# Antibody replacements at the surface of a BRCT domain-containing protein

Target, a BRCT domain-containing protein from Bacillaceae (possibly one domain of it): MKENHSIAGKNFVITGRLSKTRREVASEIIANGGNMMGAVTAKTDYLIIGQRFGNTKTSAAFRHGTYTITEDELYKMIEKEY

Starting antibody Fv: VH: QVQLQESGPGLVAPSQSLSITCTVSGFSLTSAEINWVRQPPGKGLEWLGMILRDGSTYYNSALKSRLSISKDNSKSQVFLKMNSLHTDDTARYYCARARSQTMLYWGQGTTVTVSS VL: DIVLTQSPASLSASVGETVTITCRASGNVIYRLAWYQQKQGKSPQLLVYYIKNLLDGVPSRFSGSGSGTQYSLKINSLQPDDFGSYYCQHFRGPYTFGGGTKLEIK

Backbone model:
Amino acid sequence: MKENHSIAGKNFVITGRLSKTRREVASEIIANGGNMMGAVTAKTDYLIIGQRFGNTKTSAAFRHGTYTITEDELYKMIEKEY
Amino acid sequence: QVQLQESGPGLVAPSQSLSITCTVSGFSLTSAEINWVRQPPGKGLEWLGMILRDGSTYYNSALKSRLSISKDNSKSQVFLKMNSLHTDDTARYYCARARSQTMLYWGQGTTVTVSS
Amino acid sequence: DIVLTQSPASLSASVGETVTITCRASGNVIYRLAWYQQKQGKSPQLLVYYIKNLLDGVPSRFSGSGSGTQYSLKINSLQPDDFGSYYCQHFRGPYTFGGGTKLEIK
Repeated sequence: MKENHSIAGKNFVITGRLSKTRREVASEIIANGGNMMGAVTAKTDYLIIGQRFGNTKTSAAFRHGTYTITEDELYKMIEKEY
Repeated sequence: QVQLQESGPGLVAPSQSLSITCTVSGFSLTSAEINWVRQPPGKGLEWLGMILRDGSTYYNSALKSRLSISKDNSKSQVFLKMNSLHTDDTARYYCARARSQTMLYWGQGTTVTVSS
Repeated sequence: DIVLTQSPASLSASVGETVTITCRASGNVIYRLAWYQQKQGKSPQLLVYYIKNLLDGVPSRFSGSGSGTQYSLKINSLQPDDFGSYYCQHFRGPYTFGGGTKLEIK
């Protein structure tokens, strides 16, 4: 269930373990015009949730109503940017 | 204060259509995702469908051919329509607002009985 | 569609006991699993979101866990206020609820 989403100009935070390294994922986001943040704030557009995630970023995302996505969903967003 | 309230017909005959209105307050429908859930007497919860902020809709696969969800943002109302009712459609019908894709705020629900 | 199978369907336990309700998914829900409590005659209430995050105000004796296709809700030191029905729900693809678990206090 998702609306249309784009990467350019959007702020991303990662929590948990992804199938690729955080550096690899961050590089893909930056290459598509997105920005990486270290913490979820009101300015965060997307929280990417991986395995074994902690509660700090997910509770902040819930409080701010931040949109959450999987790694796979991120890559679908990236594919559409191409 | 986030509030949702369902209003429906109470009693409906089989083969007719059901229309339920969810009236919301304390938030704008342009910034919210609304879900519909029903519960037959003594049974579990069944998700019916949702309407997203942009008006896109998604439905329970088993019920999709009979369901329609729409909204009027200016009236703060979300509408559920179900066609071709049977007695199995007797249930309490809820609308609920999601926060981060979970149903945080629920209405009280309205009971619909499908009977001759 | 991902199907959720809850067990047990009903459970009786005494105050002070620890109980565990399970939810098995037919596919990986990743992080998209929530738990709801429903007391008799009331609307469902969110307890746990994202597998393990407790909603503010939910007692810490509740805990959620799991990964992949296997999930659990655990209630330590069961209190009289905890009886009712519990539902897991996923939100990966079309949403579905588990069949529910009715928790009765002996």

The site includes the target's N-terminal loop (M1 to E3), a loop carrying F53, a helix bearing T58 and F62, and a strand (Y67 to I69) leading toward acidic D72 and E73. All structures and binding changes here are computed, and none is measured. Numbering is sequential along each chain, and each variant is made from and compared with the best design so far.

## The N-terminal loop

What happens with light-chain G93->N, where the glycine only grazes target M1?

Prediction: Computed binding stays about level. The asparagine finds no lasting contact, and although heavy-chain S100 and Q101 gain backbone hydrogen bonds to the target, the variant is not kept.

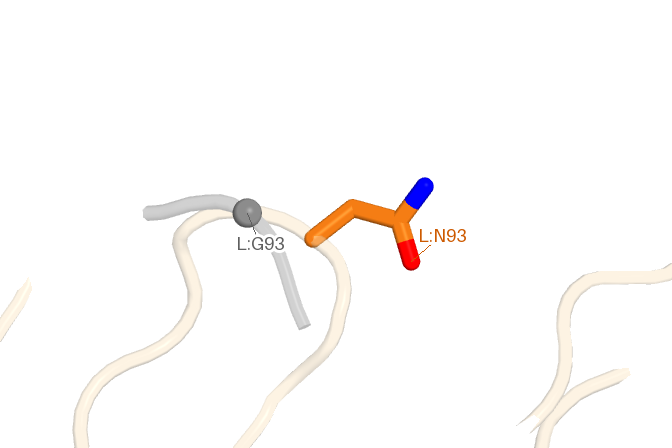
Light-chain G93->N, with the old side chain gray and the new one orange; target residues, blue in close-ups, are too distant to appear here. Dashes in these pictures mark polar contacts in a single prediction; the text goes by what most predictions agree on, which may be fewer bonds.

Heavy-chain R53 forms a salt bridge and a backbone hydrogen bond with target E3. What does R53->Y do?

Prediction: The variant is predicted to bind far worse. No reliable pose emerges, but a likely cause is that neutral tyrosine cannot pair with the glutamate's negative charge.

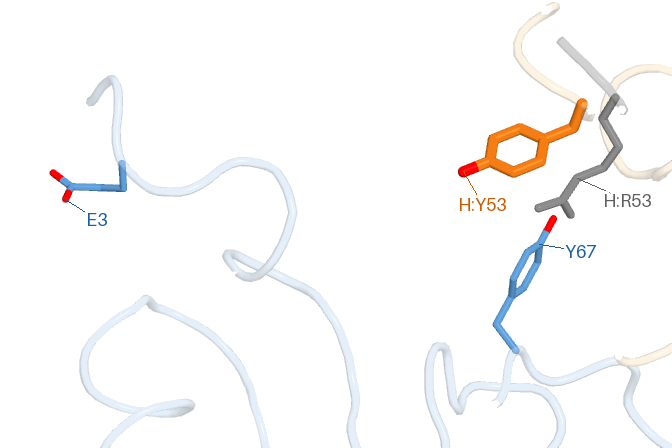
Heavy-chain R53->Y with target E3 and Y67.

Heavy-chain Y58 rests against target M1. How does Y58->L fare?

Prediction: The replacement is predicted to be harmless, and is not kept. Leucine holds no steady contact, suggesting that the ring's packing on M1 contributes little.

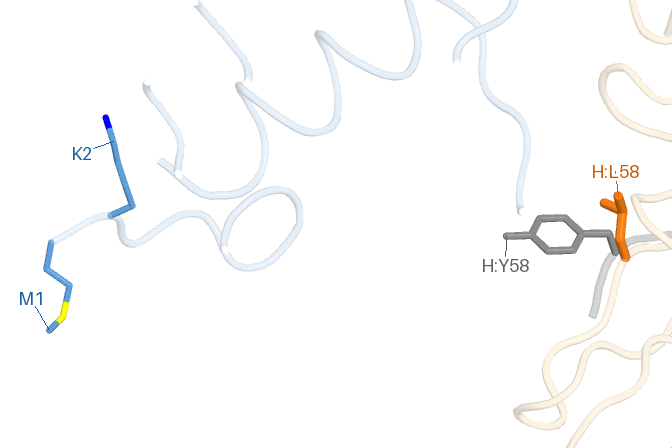
Heavy-chain Y58->L with target M1 and K2.

## The strand and helices

Light-chain R32 makes a salt bridge with target E73 and a hydrogen bond to the target's T68 backbone. What follows from R32->Y?

Prediction: Computed binding goes down, and the pose becomes uncertain. A rigid ring probably cannot reproduce the polar contacts of a long, flexible side chain.

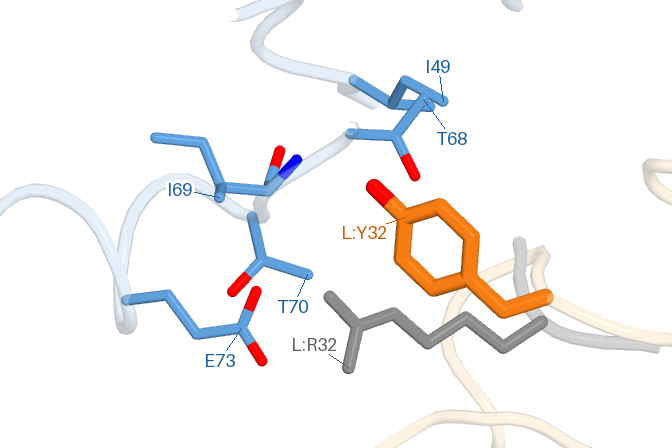
Light-chain R32->Y with target I49, T68, I69, T70 and E73.

Light-chain Y49, a framework residue, lies against target F62. What is the effect of Y49->W?

Prediction: The predicted effect is strongly negative, with no dependable pose. Several binder side chains already surround F62, so the larger indole may not fit.

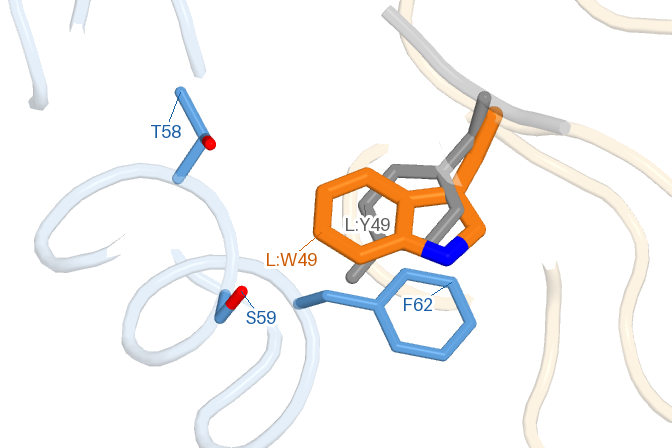
Light-chain Y49->W with target T58, S59 and F62.

## Around target M1 and E3

How does heavy-chain Y58->V fare, replacing the ring that touches target M1 with a small branched side chain?

Prediction: Computed binding is about unchanged, and tyrosine stays. Like leucine, valine loses the contact, which again looks dispensable.

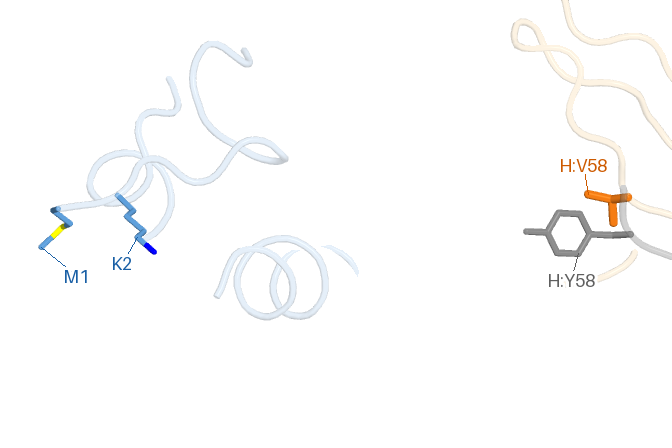
Heavy-chain Y58->V with target M1 and K2.

Light-chain P94, in CDR-L3, just brushes target M1. What does P94->L do?

Prediction: It is predicted to be helpful, giving a new best design so far. Leucine makes no steady contact, while light-chain K52 gains a hydrogen bond to target N55. Removing proline may let the loop settle differently, but direct contacts do not explain the gain.

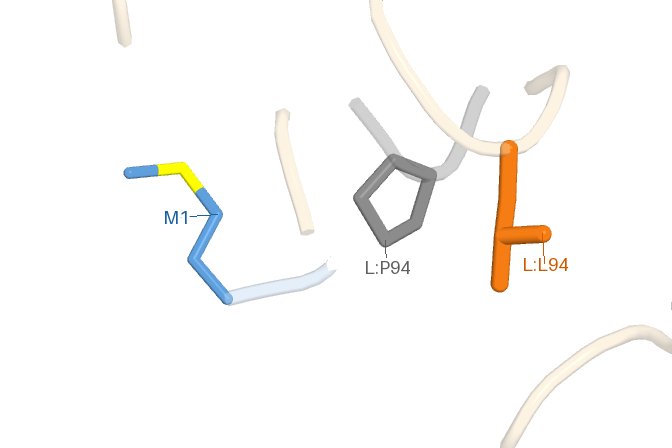
Light-chain P94->L with target M1.

Heavy-chain E33, in CDR-H1, has no stable contact with the target. What happens with E33->Y?

Prediction: The variant is predicted to bind worse. Tyrosine packs against target E3 and hydrogen-bonds to it, and other heavy-chain residues gain packing too, so the contacts leave the loss unexplained.

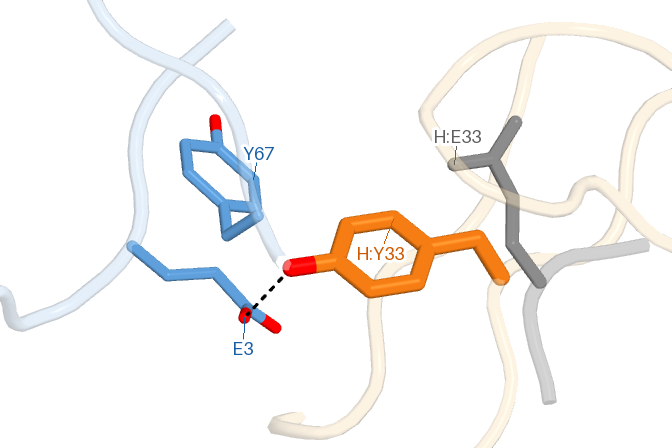
Heavy-chain E33->Y with target E3 and Y67.

## Polar contacts at target E73 and T58

Light-chain R32 still forms its salt bridge with target E73. What is the effect of R32->Q?

Prediction: The predicted effect is negative. Glutamine reaches E73 with a hydrogen bond, and light-chain K52 loses its bond to target N55. Giving up the charge pair probably costs something in this design.

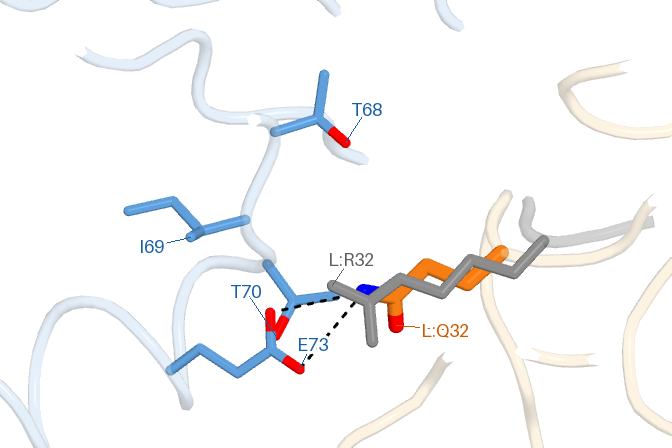
Light-chain R32->Q with target T68, I69, T70 and E73.

Light-chain N53, in CDR-L2, hydrogen-bonds to target T58. What follows from N53->Y?

Prediction: Computed binding goes down sharply, and the antibody cannot be placed with confidence. Tyrosine is probably too bulky for a short polar contact against the helix.

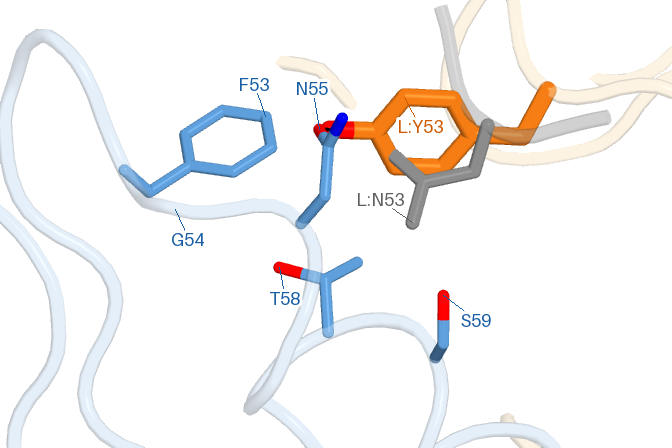
Light-chain N53->Y with target F53, N55, T58 and S59.

With light-chain L94 now present, how does light-chain R32->Y fare at the salt bridge to target E73?

Prediction: It is predicted to be very harmful, again without a trustworthy pose. Tyrosine lacks the charge and may also be too stiff to reach E73 as glutamine does.

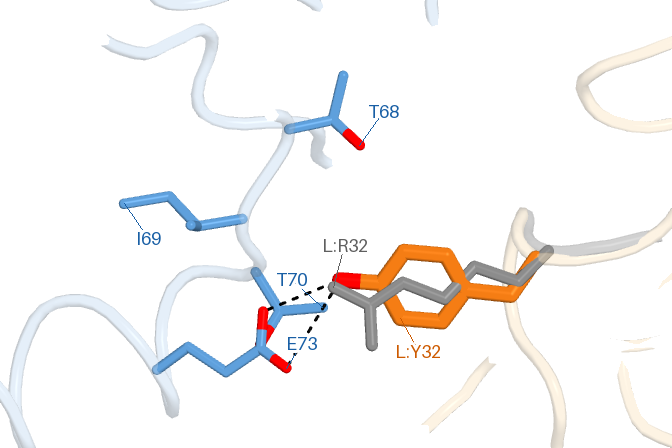
Light-chain R32->Y with target T68, I69, T70 and E73.

## The heavy-chain loops

Heavy-chain T102, in CDR-H3, makes only glancing contact with target F62. What does T102->I do?

Prediction: Computed binding goes up, and the replacement is carried forward. Isoleucine packs against F62, while heavy-chain S100 and light-chain L55 let go of it. A larger, nonpolar side chain probably suits the phenyl ring better than threonine does.

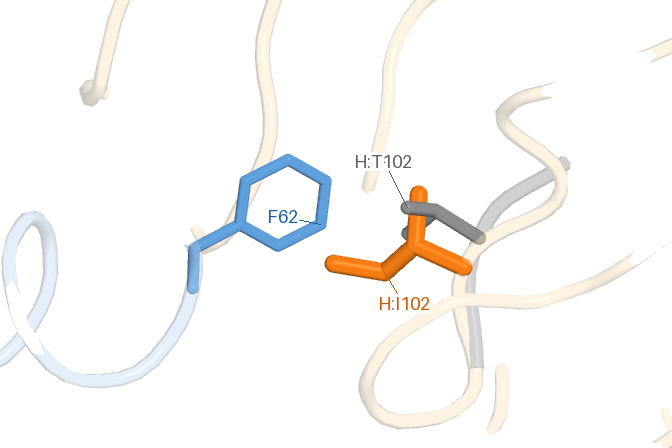
Heavy-chain T102->I with target F62.

Heavy-chain E33 still has no steady partner on the target. What does E33->Y do in this design?

Prediction: The predicted effect is again negative. Tyrosine engages target E3 as before, but heavy-chain M50 and light-chain G93 lose contact with target K2. The ring may disturb how the N-terminal loop sits, though the earlier variant shows no such losses.

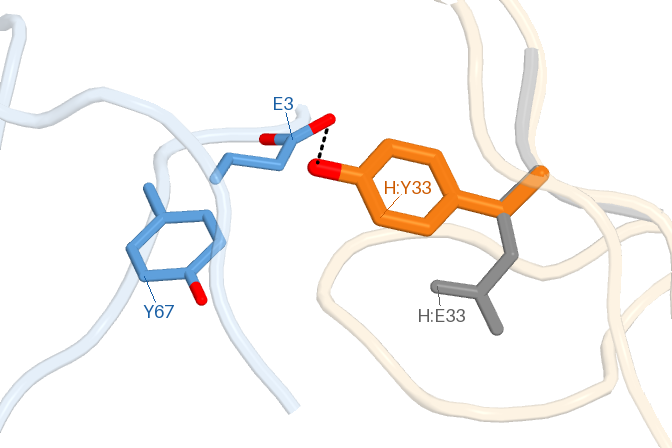
Heavy-chain E33->Y with target E3 and Y67.

## The light-chain loops

Light-chain Y95 lightly touches target K2. What happens with Y95->D?

Prediction: The variant is predicted to bind worse. Aspartate forms no lasting pair with the lysine, and heavy-chain M50 and L52 lose packing on the N-terminal loop. The tyrosine may help shape the surface that receives this loop.

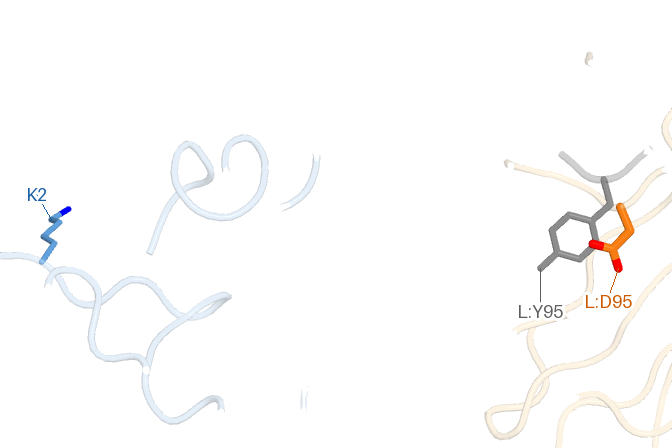
Light-chain Y95->D with target K2.

Light-chain Y31 lies against target I49, F53 and T68, and hydrogen-bonds to the T68 side chain and the T68 and I69 backbone. How does Y31->N fare?

Prediction: Computed binding goes down steeply. The pose shifts, and of those contacts asparagine keeps only F53. It seems too small to combine packing with hydrogen bonds to the strand.

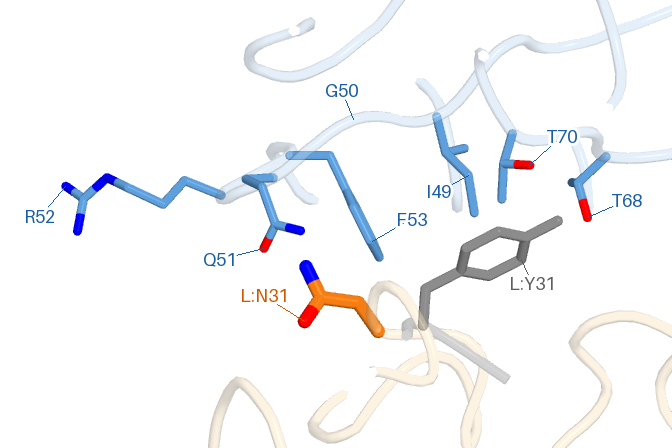
Light-chain Y31->N with target residues including I49, F53, T68 and T70.

Light-chain G93 now makes a backbone hydrogen bond with target K2. What is the effect of G93->N here?

Prediction: The predicted effect is positive, and this becomes the best design so far. Asparagine keeps the bond, and light-chain N53 gains packing on target N55. Since the same replacement is neutral in the starting design, the gain likely depends on intervening changes, perhaps neighboring light-chain L94.

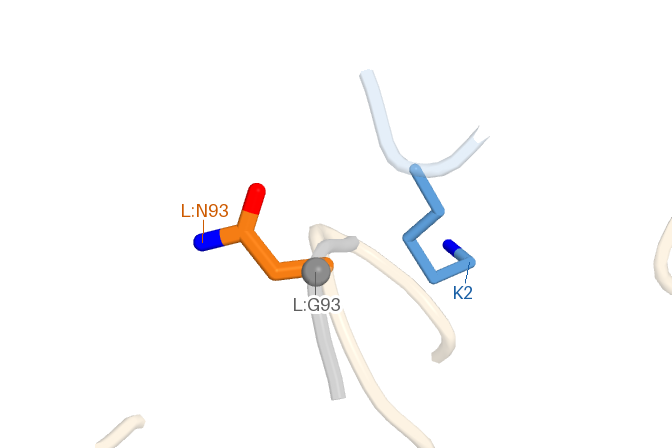
Light-chain G93->N with target K2.

Light-chain R32 pairs with target E73, and light-chain Y50 sits against target F53, T58 and T68. What follows from R32->Q + Y50->F?

Prediction: The variant is predicted to bind better, and both replacements are kept. Glutamine hydrogen-bonds to E73, and phenylalanine retains the packing. Heavy-chain S100 and Q101 gain hydrogen bonds to the backbone of target A61 and T68, while light-chain N53 loses contact with target N55 and S59. Closer engagement of CDR-H3 may help, but neither replacement can take the credit: R32->Q alone is predicted to be harmful in an earlier design, and Y50->F is never tried alone.

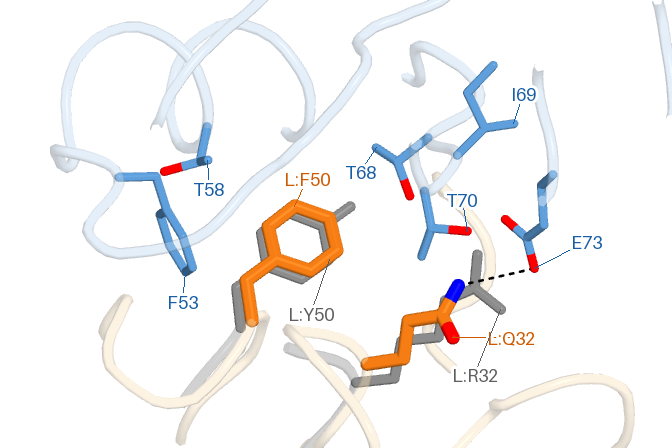
Light-chain R32->Q + Y50->F with target F53, T58, T68, I69, T70 and E73.

## The whole interface

The overall best design carries heavy-chain T102->I and light-chain R32->Q + Y50->F + G93->N + P94->L. It is predicted to bind far better than the start, with a confidently modelled interface.

Its sequence: VH: QVQLQESGPGLVAPSQSLSITCTVSGFSLTSAEINWVRQPPGKGLEWLGMILRDGSTYYNSALKSRLSISKDNSKSQVFLKMNSLHTDDTARYYCARARSQIMLYWGQGTTVTVSS VL: DIVLTQSPASLSASVGETVTITCRASGNVIYQLAWYQQKQGKSPQLLVYFIKNLLDGVPSRFSGSGSGTQYSLKINSLQPDDFGSYYCQHFRNLYTFGGGTKLEIK

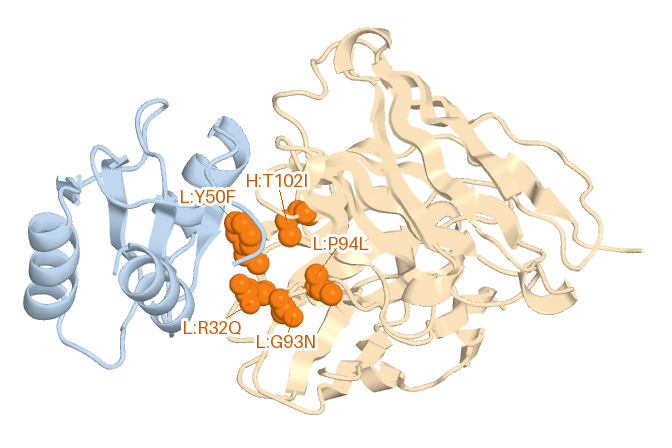
The final complex, with the target pale blue, the binder pale orange and side chains that differ from the start as orange spheres.

The predictions favor nonpolar packing around the target's F62 and F53. Heavy-chain I102 and L104 and light-chain L46 and Y49 surround F62, while light-chain Y31, F50 and I51 meet F53. Light-chain position 31 appears to need tyrosine's combination of packing and hydrogen bonding along the target strand.

Among polar contacts, they favor a positive side chain at heavy-chain 53 for target E3 and a small amide at light-chain 53 for target T58. Light-chain 32 suits a flexible polar partner for target E73: arginine, or glutamine in the final combination. Beside target K2, they favor light-chain N93, L94 and Y95 together, whereas heavy-chain 58 tolerates smaller nonpolar residues in the starting design.

The predictions argue against tyrosine at those three polar positions or at heavy-chain 33, where added contacts come with lower computed binding. They also disfavor tryptophan at light-chain 49, and trading the rings of light-chain Y31 or Y95 for short polar side chains.